Mutations in a nanobody designed against a Thoeris anti-defense 2-like protein

The target was the Thoeris anti-defense 2-like domain-containing protein from Caudoviricetes.

Target sequence: MKSSYSFEAALEHMKEGGKVSREGWNGKGLTAFITDLHIADHHTQMFVLQSASGYNQWVPSASDLLARDWQLHKIE

Starting nanobody, numbered sequentially along the chain: QVQLQESGGGLVQAGGSLRLSCAASGYPVRNLLVGWYRQAPGKEREFVAAIFLDVLIVYADSVKGRFTISRDNAKNTVYLQMNSLKPEDTAVYYCAAREPLRPGVIYWGQGTQVTVSS

Co-folded model of the target and the binder:
Amino acid sequence: MKSSYSFEAALEHMKEGGKVSREGWNGKGLTAFITDLHIADHHTQMFVLQSASGYNQWVPSASDLLARDWQLHKIE
Amino acid sequence: QVQLQESGGGLVQAGGSLRLSCAASGYPVRNLLVGWYRQAPGKEREFVAAIFLDVLIVYADSVKGRFTISRDNAKNTVYLQMNSLKPEDTAVYYCAAREPLRPGVIYWGQGTQVTVSS
């Protein structure tokens, strides 16, 4: 049975180091995560979208934020 | 394993320019946070510049406007263009790389000497 989550749950999962995806991404191999980086005296966070071609900055759309079809991937 | 090799250091007069290269192997540089650090004699290693995803680019205040970090994914290489060099920029320059989901793991190069004469 496949669970579906709100963005709030997906966001919390990403904050824990997890990856998430949407069912509506139709198996395109897309996953999102948060990178939490320390650069010198700065703490930097950003959303990253992983695809077959590599990583890109992810800016969630309004549709992503309102979605309830989020899937949470196991943290390995 | 990610391995990093710096090159391009040398002796240059104040006001001059150098371009440092950090060639990565074992992992696509486009997926790495890559930074430049430097260490002058008797000082702690200090941050210079970093790049991730072409949209996260950070410089130390002391080099802003003079140094430019960039990435060539086809050559799997990150560059540091250093312009308007000052004697205070004299140091061994190190390339460092981190995977975004493994924040405790840092890969370091061997370093390249940059010496700026008056």

All structures and mutation effects described here were computed, and none was measured by experiment.

In step 1, modeling suggested that, upon Tyr27Met and Asn31Leu in CDR1, the binder lost affinity. Its Asn31 had rested against target Tyr55 and hydrogen-bonded to that residue's backbone, while its Tyr27 had made no steady contact. The variant could not be placed reliably, but leucine has no polar side-chain group and may have forfeited that bond. The starting design remained the parent sequence.

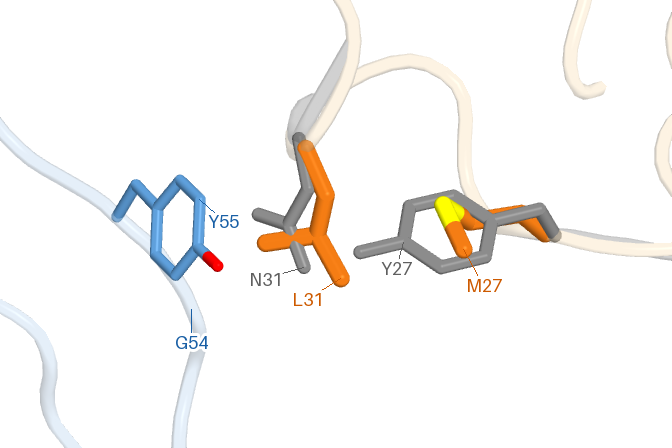
Asn31Leu and Tyr27Met laid onto the earlier pose, with old side chains gray, new ones orange, and target Gly54 and Tyr55 blue. Each close-up shows one of several predicted models, with close polar atoms joined by dashes; the description keeps to bonds found in a majority of the models.

Bearing Val55Tyr and Leu56Ser in CDR2, the step 2 binder was predicted to bind far less strongly. Its Val55 had touched target Gln57, and its Leu56 had covered target Ile39 and Thr44. No dependable pose emerged. Serine may have left that patch uncovered, or tyrosine may have crowded the loop, and both mutations were dropped.

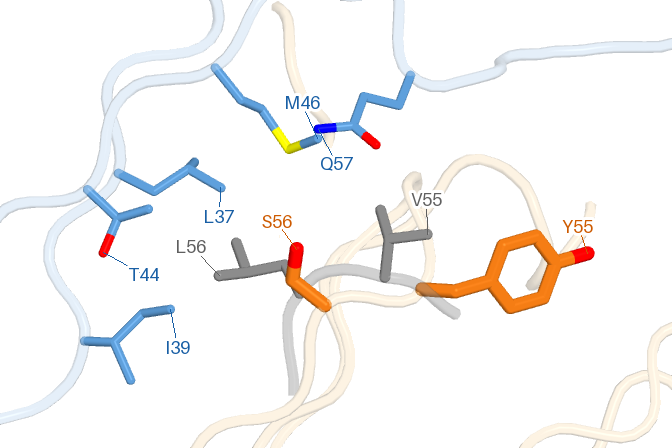
Leu56Ser and Val55Tyr laid onto the earlier pose, near target Ile39, Thr44 and Gln57.

The thing to know about step 3, Leu56Trp in CDR2 with Leu101Tyr in CDR3, is that it greatly strengthened the predicted interaction. The tryptophan kept leucine's contacts with target Ile39 and Thr44, extended to Leu37 and His42, and hydrogen-bonded to Thr44. The tyrosine stayed on target Phe33 while adding contact with Lys19 and a hydrogen bond to the Gly17 backbone. Each new side chain offered a broad ring and a polar group, which plausibly suited these partly hydrophobic, partly polar patches. Both entered the parent sequence.

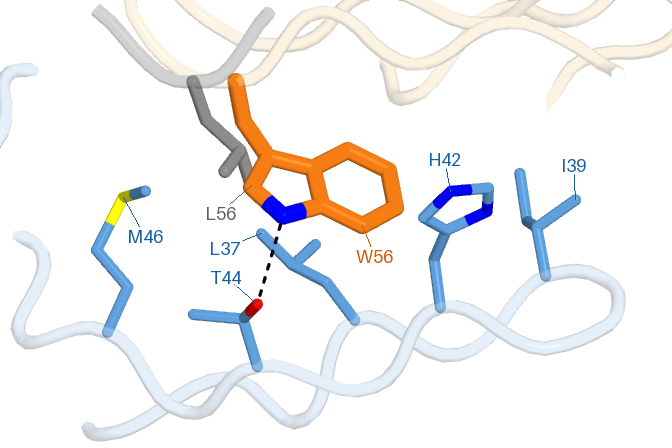
Leu56Trp among target Leu37, Ile39, His42, Thr44 and Met46.

With Leu53Arg in CDR2 and Arg98Asn in CDR3 in place, the step 4 binder was expected to bind far worse. Its Leu53 had lain against target Tyr55 and Asn56, and its Arg98 had hydrogen-bonded to the backbone of target Asp36. The variant's placement was uncertain, so a poorly accommodated charge at binder position 53 was only one possible cause. Neither mutation was kept.

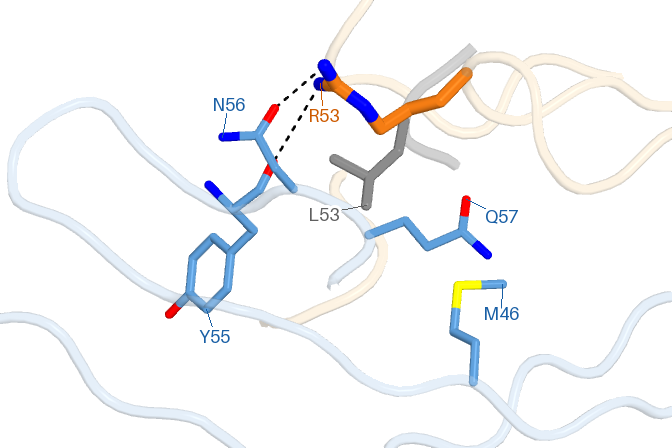
Leu53Arg beside target Met46, Tyr55, Asn56 and Gln57.

Introduced in step 5, Leu53Phe and Tyr101Ser lowered the predicted affinity and were discarded. Phenylalanine added target Met46 and Gln57 to leucine's contacts. Serine stayed on target Phe33 and hydrogen-bonded to Tyr55, but no longer reached Gly17 or Lys19. Binder Phe52 also came away from target Val48 and Tyr55, suggesting that the new contacts did not repay the lost ones.

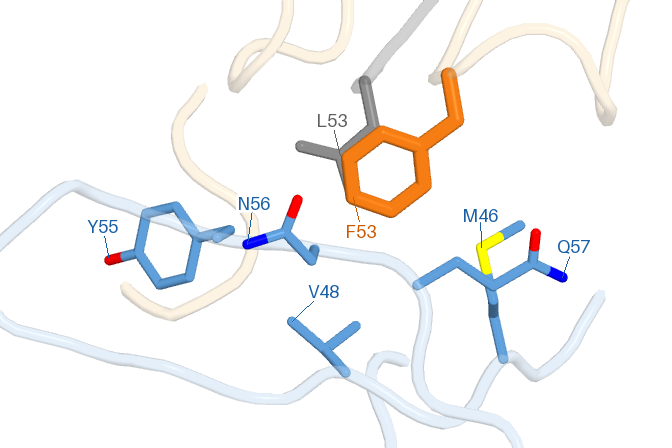
Leu53Phe with target Met46, Val48, Tyr55, Asn56 and Gln57.

Grafting Pro100Ala and Tyr101Trp onto the parent sequence in step 6 greatly loosened its modeled grip, and neither was retained. The CDR3 proline had contacted target Tyr55 and made a backbone hydrogen bond to Thr35, whereas alanine only grazed Thr35. Tryptophan settled on target Tyr55, abandoning Gly17, Lys19 and Phe33. The larger ring apparently did not reproduce tyrosine's fit, although losing the rigid proline may also have unsettled the loop.

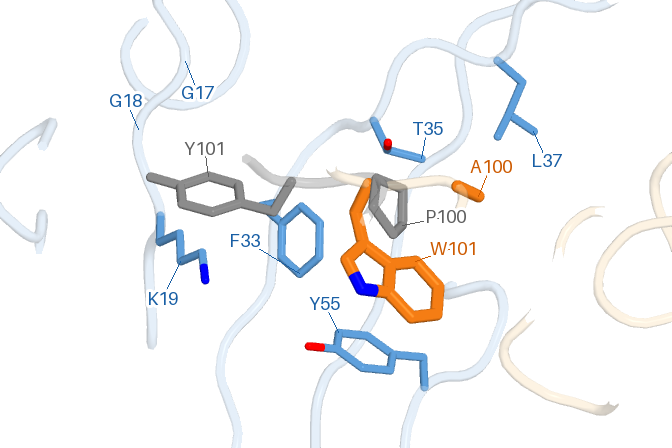
Tyr101Trp and Pro100Ala near target Gly17, Lys19, Phe33, Thr35 and Tyr55.

In step 7, modeling suggested that the CDR2 mutations Ala50Tyr and Trp56Met cost the binder affinity. Tyrosine reached target Leu37 and Ile39, where alanine had only brushed Ile39. Methionine met target Thr35, Thr44 and Met46, but gave up Leu37, Ile39, His42 and the hydrogen bond to Thr44. Binder Phe52 also lost target Leu37, so the added ring may have displaced existing packing. The parent sequence stood.

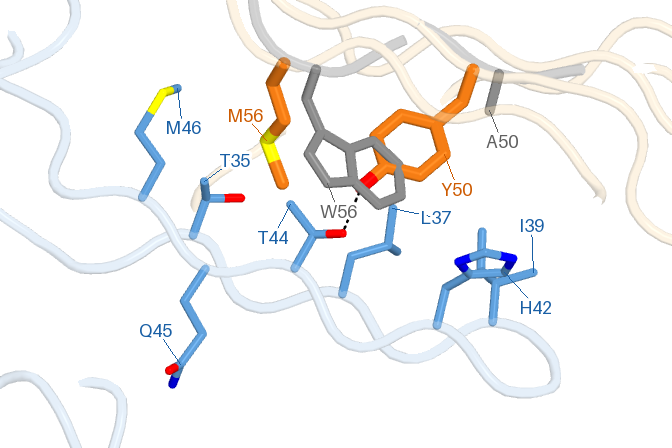
Trp56Met and Ala50Tyr among target Thr35, Leu37, Ile39, Thr44 and Met46.

Bearing Arg30Gln in CDR1 and Pro100Val in CDR3, the step 8 binder was predicted to bind more strongly. Valine preserved the backbone hydrogen bond to target Thr35 and the contact with Tyr55, and added packing against Phe33 and Thr35. Glutamine exchanged arginine's hydrogen bonds to target Asn56 and the Tyr55 backbone for one to the Ser53 backbone. A snugger fit of the branched valine was a plausible explanation, though the mutations were not tested apart. Both were carried forward.

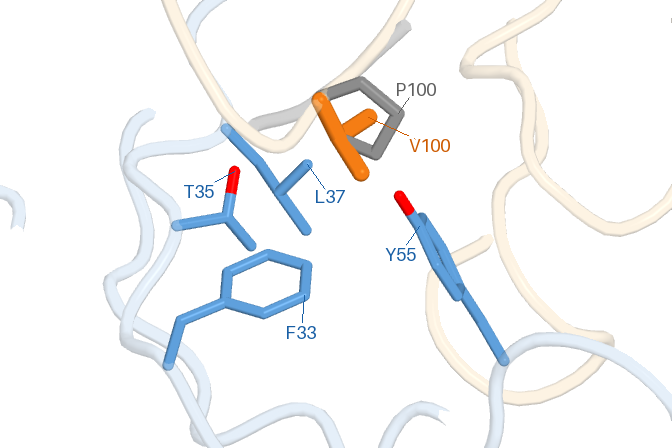
Pro100Val beside target Phe33, Thr35, Leu37 and Tyr55.

Step 9, Leu33Met in CDR1 with Leu53Ile in CDR2, left the predicted interaction about the same. Methionine touched target Leu37 as well as Ile39, and isoleucine added target Gln57 to Tyr55 and Asn56. Meanwhile, binder Trp56 and Arg98 lost hydrogen bonds. These conservative hydrophobic swaps seemed to trade some contacts for others, and the parent sequence was unchanged.

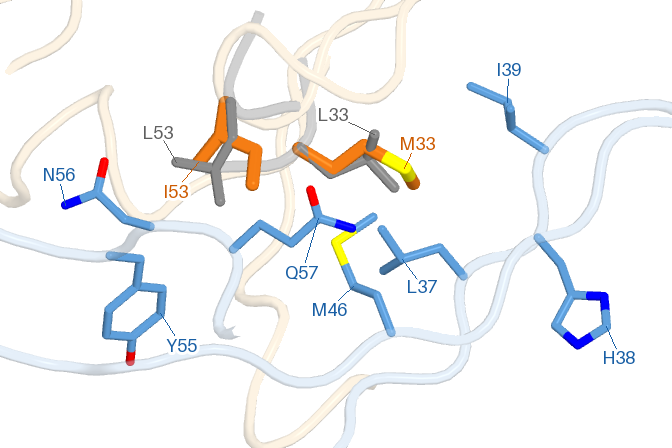
Leu53Ile and Leu33Met near target Leu37, Ile39, Tyr55, Asn56 and Gln57.

With the CDR3 mutations Arg98Glu and Gly104Tyr in place, the step 10 binder was expected to bind better, and it became the parent sequence. Arginine's hydrogen bond to the backbone of target Asp36 disappeared, and glutamate only skimmed His38. Tyrosine grazed target Asp36, where glycine had made no lasting contact. These local contacts did not explain the gain. An indirect effect was possible, since binder Tyr37 and Ala50 now met target Ile39, while binder Leu33 moved to target Leu37.

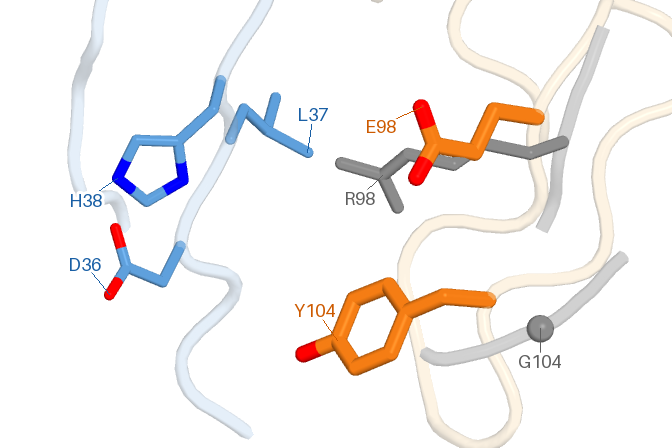
Arg98Glu and Gly104Tyr beside target Asp36, Leu37 and His38.

Introduced in step 11, Phe52Ile in CDR2 and Arg102Ser in CDR3 severely compromised the predicted affinity. Phenylalanine had spanned the hydrophobic strand residues Leu37, Met46 and Val48 of the target, but the smaller isoleucine reached only Met46. Serine lost arginine's hydrogen bond to the backbone of target Glu76 and found no stable partner. The pose shifted, perhaps because both loops had lost support, and the pair was rejected.

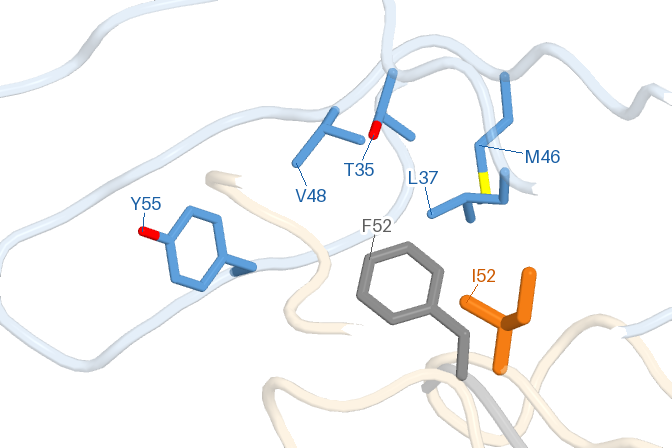
Phe52Ile with target Thr35, Leu37, Met46, Val48 and Tyr55.

Grafting Tyr27Phe and Leu53Phe onto the parent sequence in step 12 sharply loosened its modeled grip, and both were set aside. Binder Tyr27 had scarcely touched target Tyr55, while binder Leu53 had lain along target Tyr55, Asn56 and Gln57. No trustworthy pose was available to explain the loss. Together with step 5, it hinted that phenylalanine was too bulky at binder position 53.

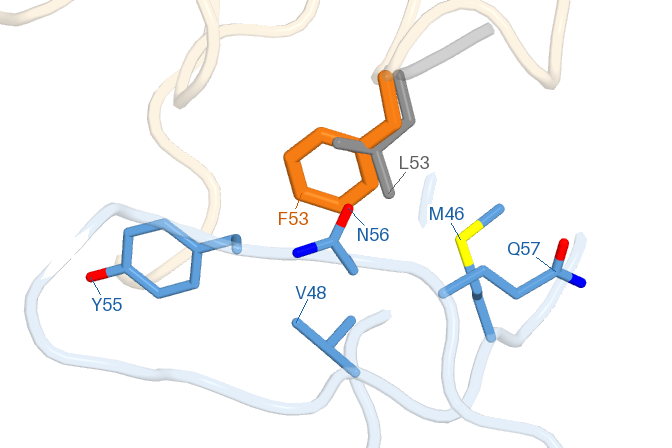
Leu53Phe near target Met46, Val48, Tyr55, Asn56 and Gln57.

In step 13, modeling suggested that, upon Val55Gly and Trp56Thr, the binder lost a great deal of affinity. Its Val55 had contacted target Met46 and Gln57, and its Trp56 had covered target Leu37, Ile39, His42, His43 and Thr44. The variant had no clear binding position, and shrinking both residues probably removed much of the CDR2 contact surface. It was not taken further.

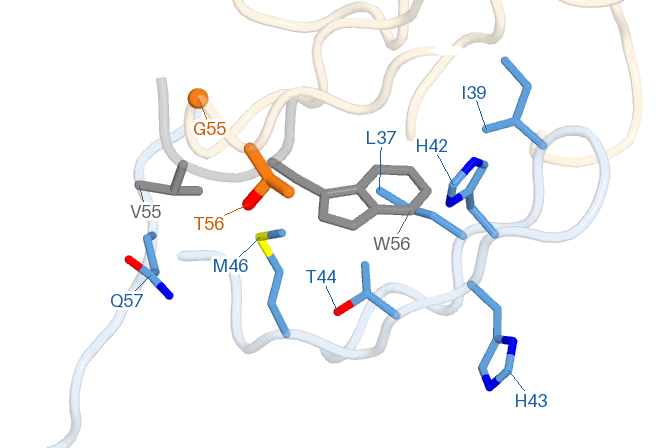
Trp56Thr and Val55Gly laid onto the earlier pose, near target Ile39, His42, Met46 and Gln57.

Bearing Asn31Val and Glu98His, the step 14 binder was predicted to bind less strongly and was dropped. Valine packed against target Gly54 and Tyr55 but lacked asparagine's hydrogen bond to the Tyr55 backbone. Histidine lost even glutamate's faint contact with target His38. As in step 1, the result was consistent with a preference for a hydrogen-bonding side chain at binder position 31.

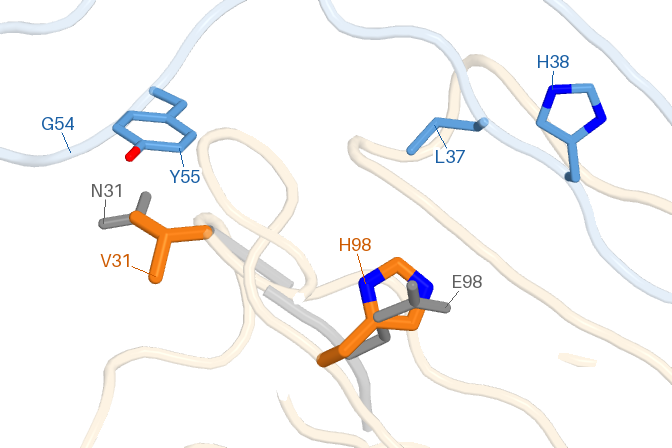
Asn31Val and Glu98His with target Leu37, His38, Gly54 and Tyr55.

The thing to know about step 15, Trp56Leu with Tyr101Leu, is that it greatly weakened the predicted interaction. Of tryptophan's partners, binder Leu56 kept only target Thr44. Binder Leu101 touched target Phe33 and Tyr55 but lost Lys19 and the hydrogen bond to Gly17. This reversal of step 3 supported the value of the aromatic pair, which stayed in the parent sequence.

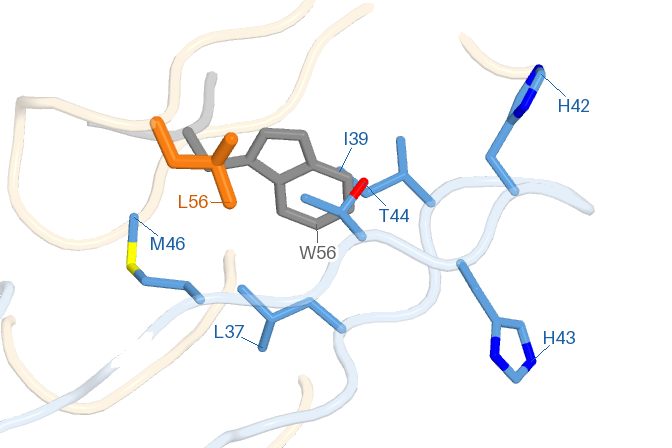
Trp56Leu among target Leu37, Ile39, His42, His43 and Thr44.

With Trp56Leu and Val100Pro in place, the step 16 binder was expected to bind far worse. Leucine again held only target Thr44. Proline kept the backbone hydrogen bond to target Thr35 and the contact with Tyr55, but lost valine's packing against Phe33 and Leu37. Retaining binder Tyr101 apparently could not offset thinner hydrophobic coverage at both sites, and the variant was discarded.

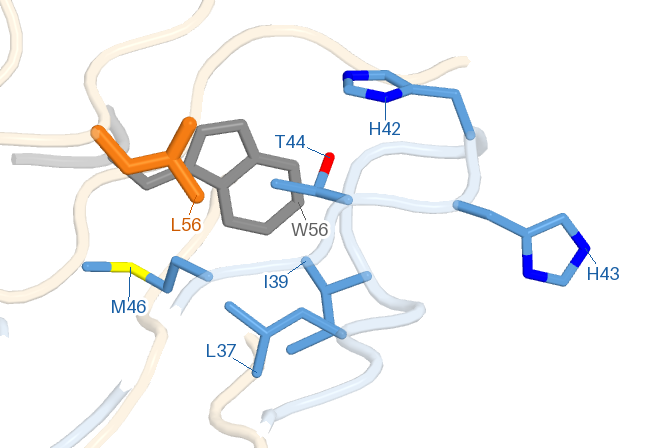
Trp56Leu beside target Leu37, Ile39, His42, Thr44 and Met46.

Introduced in step 17, Trp56Tyr and Val100Trp gave a much lower predicted affinity and were not kept. The complex could not be modeled with confidence. Tyrosine may have covered less of the target surface from Leu37 to Thr44, or tryptophan may have overfilled the space that valine occupied among target Phe33, Leu37 and Tyr55.

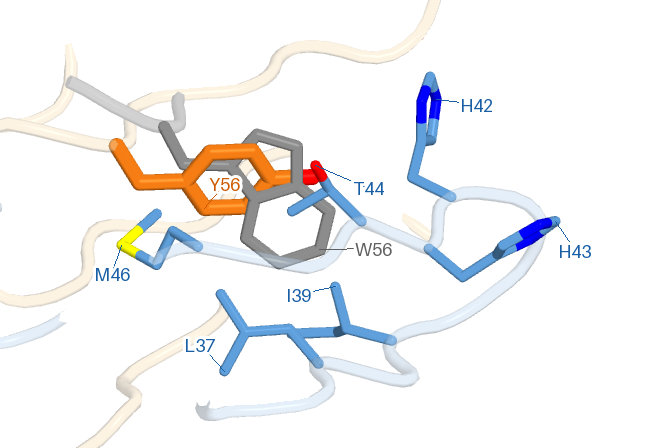
Trp56Tyr with target Leu37, Ile39, His42, His43 and Thr44.

Grafting Val55Met and Trp56Ile onto the parent sequence in step 18 greatly loosened its modeled grip, so neither was adopted. The new contacts were too uncertain to interpret. Both side chains remained hydrophobic, which suggested that shape also mattered, whether the compact valine against target Met46 and Gln57 or the flat indole across target Ile39 and its neighbors.

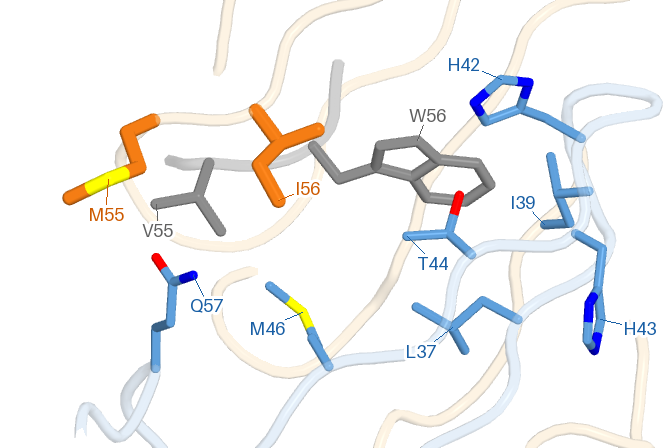
Trp56Ile and Val55Met near target Ile39, His42, Thr44, Met46 and Gln57.

In step 19, modeling suggested that Trp56Thr and Val58Glu caused a large loss of affinity, and the parent sequence stood. Both original CDR2 residues had contacted target His42, with tryptophan also covering Leu37, Ile39, His43 and Thr44. No reliable pose was found. Threonine was probably too small for that surface, and glutamate may have added the cost of partly burying a charge.

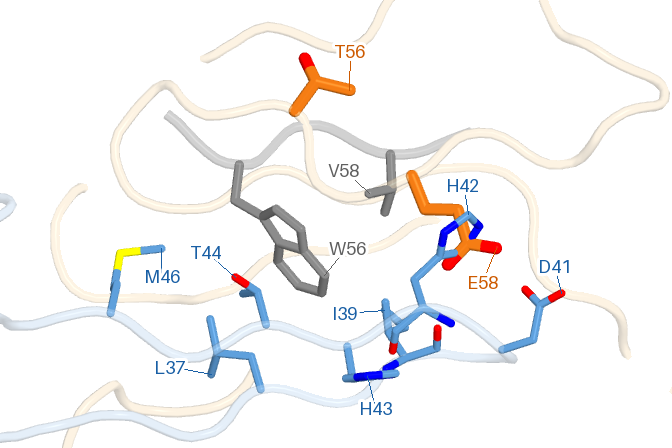
Trp56Thr and Val58Glu laid onto the earlier pose, near target Ile39, Asp41, His42 and Thr44.

The best design overall came from step 10 and carried Arg30Gln, Leu56Trp, Arg98Glu, Pro100Val, Leu101Tyr and Gly104Tyr. It was predicted to bind far better than the starting nanobody, and its interface was modeled with confidence.

Final sequence: QVQLQESGGGLVQAGGSLRLSCAASGYPVQNLLVGWYRQAPGKEREFVAAIFLDVWIVYADSVKGRFTISRDNAKNTVYLQMNSLKPEDTAVYYCAAEEVYRPYVIYWGQGTQVTVSS

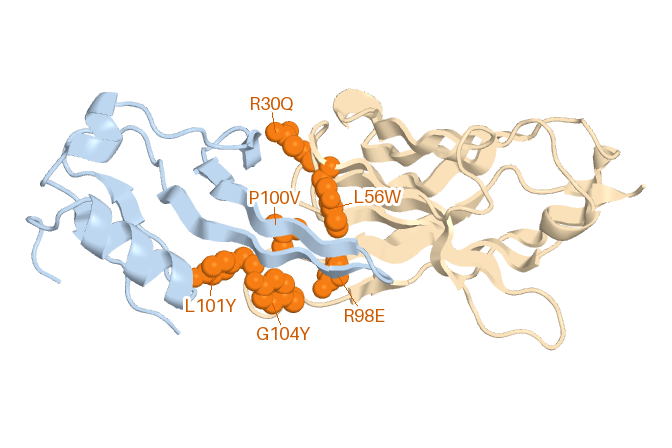
The whole final complex, with the target pale blue, the binder pale orange and side chains that differ from the start as orange spheres.

The predictions favored a binder that covered the target's hydrophobic strand residues and made hydrogen bonds to exposed backbone around them. Because mutations always came in pairs, preferences at single positions remained inferences. The most consistent was tryptophan at binder position 56, spread across target Leu37, Ile39 and His42 to Thr44. Its breadth seemed more important than its hydrogen bond, which the best design lacked. Nearby, the models favored an aromatic Phe52 in the binder, over target Leu37, Met46 and Val48, with leucine or isoleucine at binder position 53 and compact valines at 55 and 58. The binder's Ala50 and framework residues Tyr37 and Phe47 completed the cover of target Ile39.

In CDR3, the favored residues were Val100 against target Phe33, Leu37 and Tyr55, and a tyrosine and an arginine at binder positions 101 and 102, bonding to the backbones of target Gly17 and Glu76. In CDR1, the polar Gln30 and Asn31 bonded to the backbone of target Tyr55. Binder Glu98 and Tyr104 were favored as a pair despite little direct contact. The predictions argued against replacing binder Trp56 or Tyr101, shrinking positions 52 or 102, and making position 31 hydrophobic. They also disfavored variants with arginine or phenylalanine at 53, glutamate at 58, or alanine or tryptophan at 100.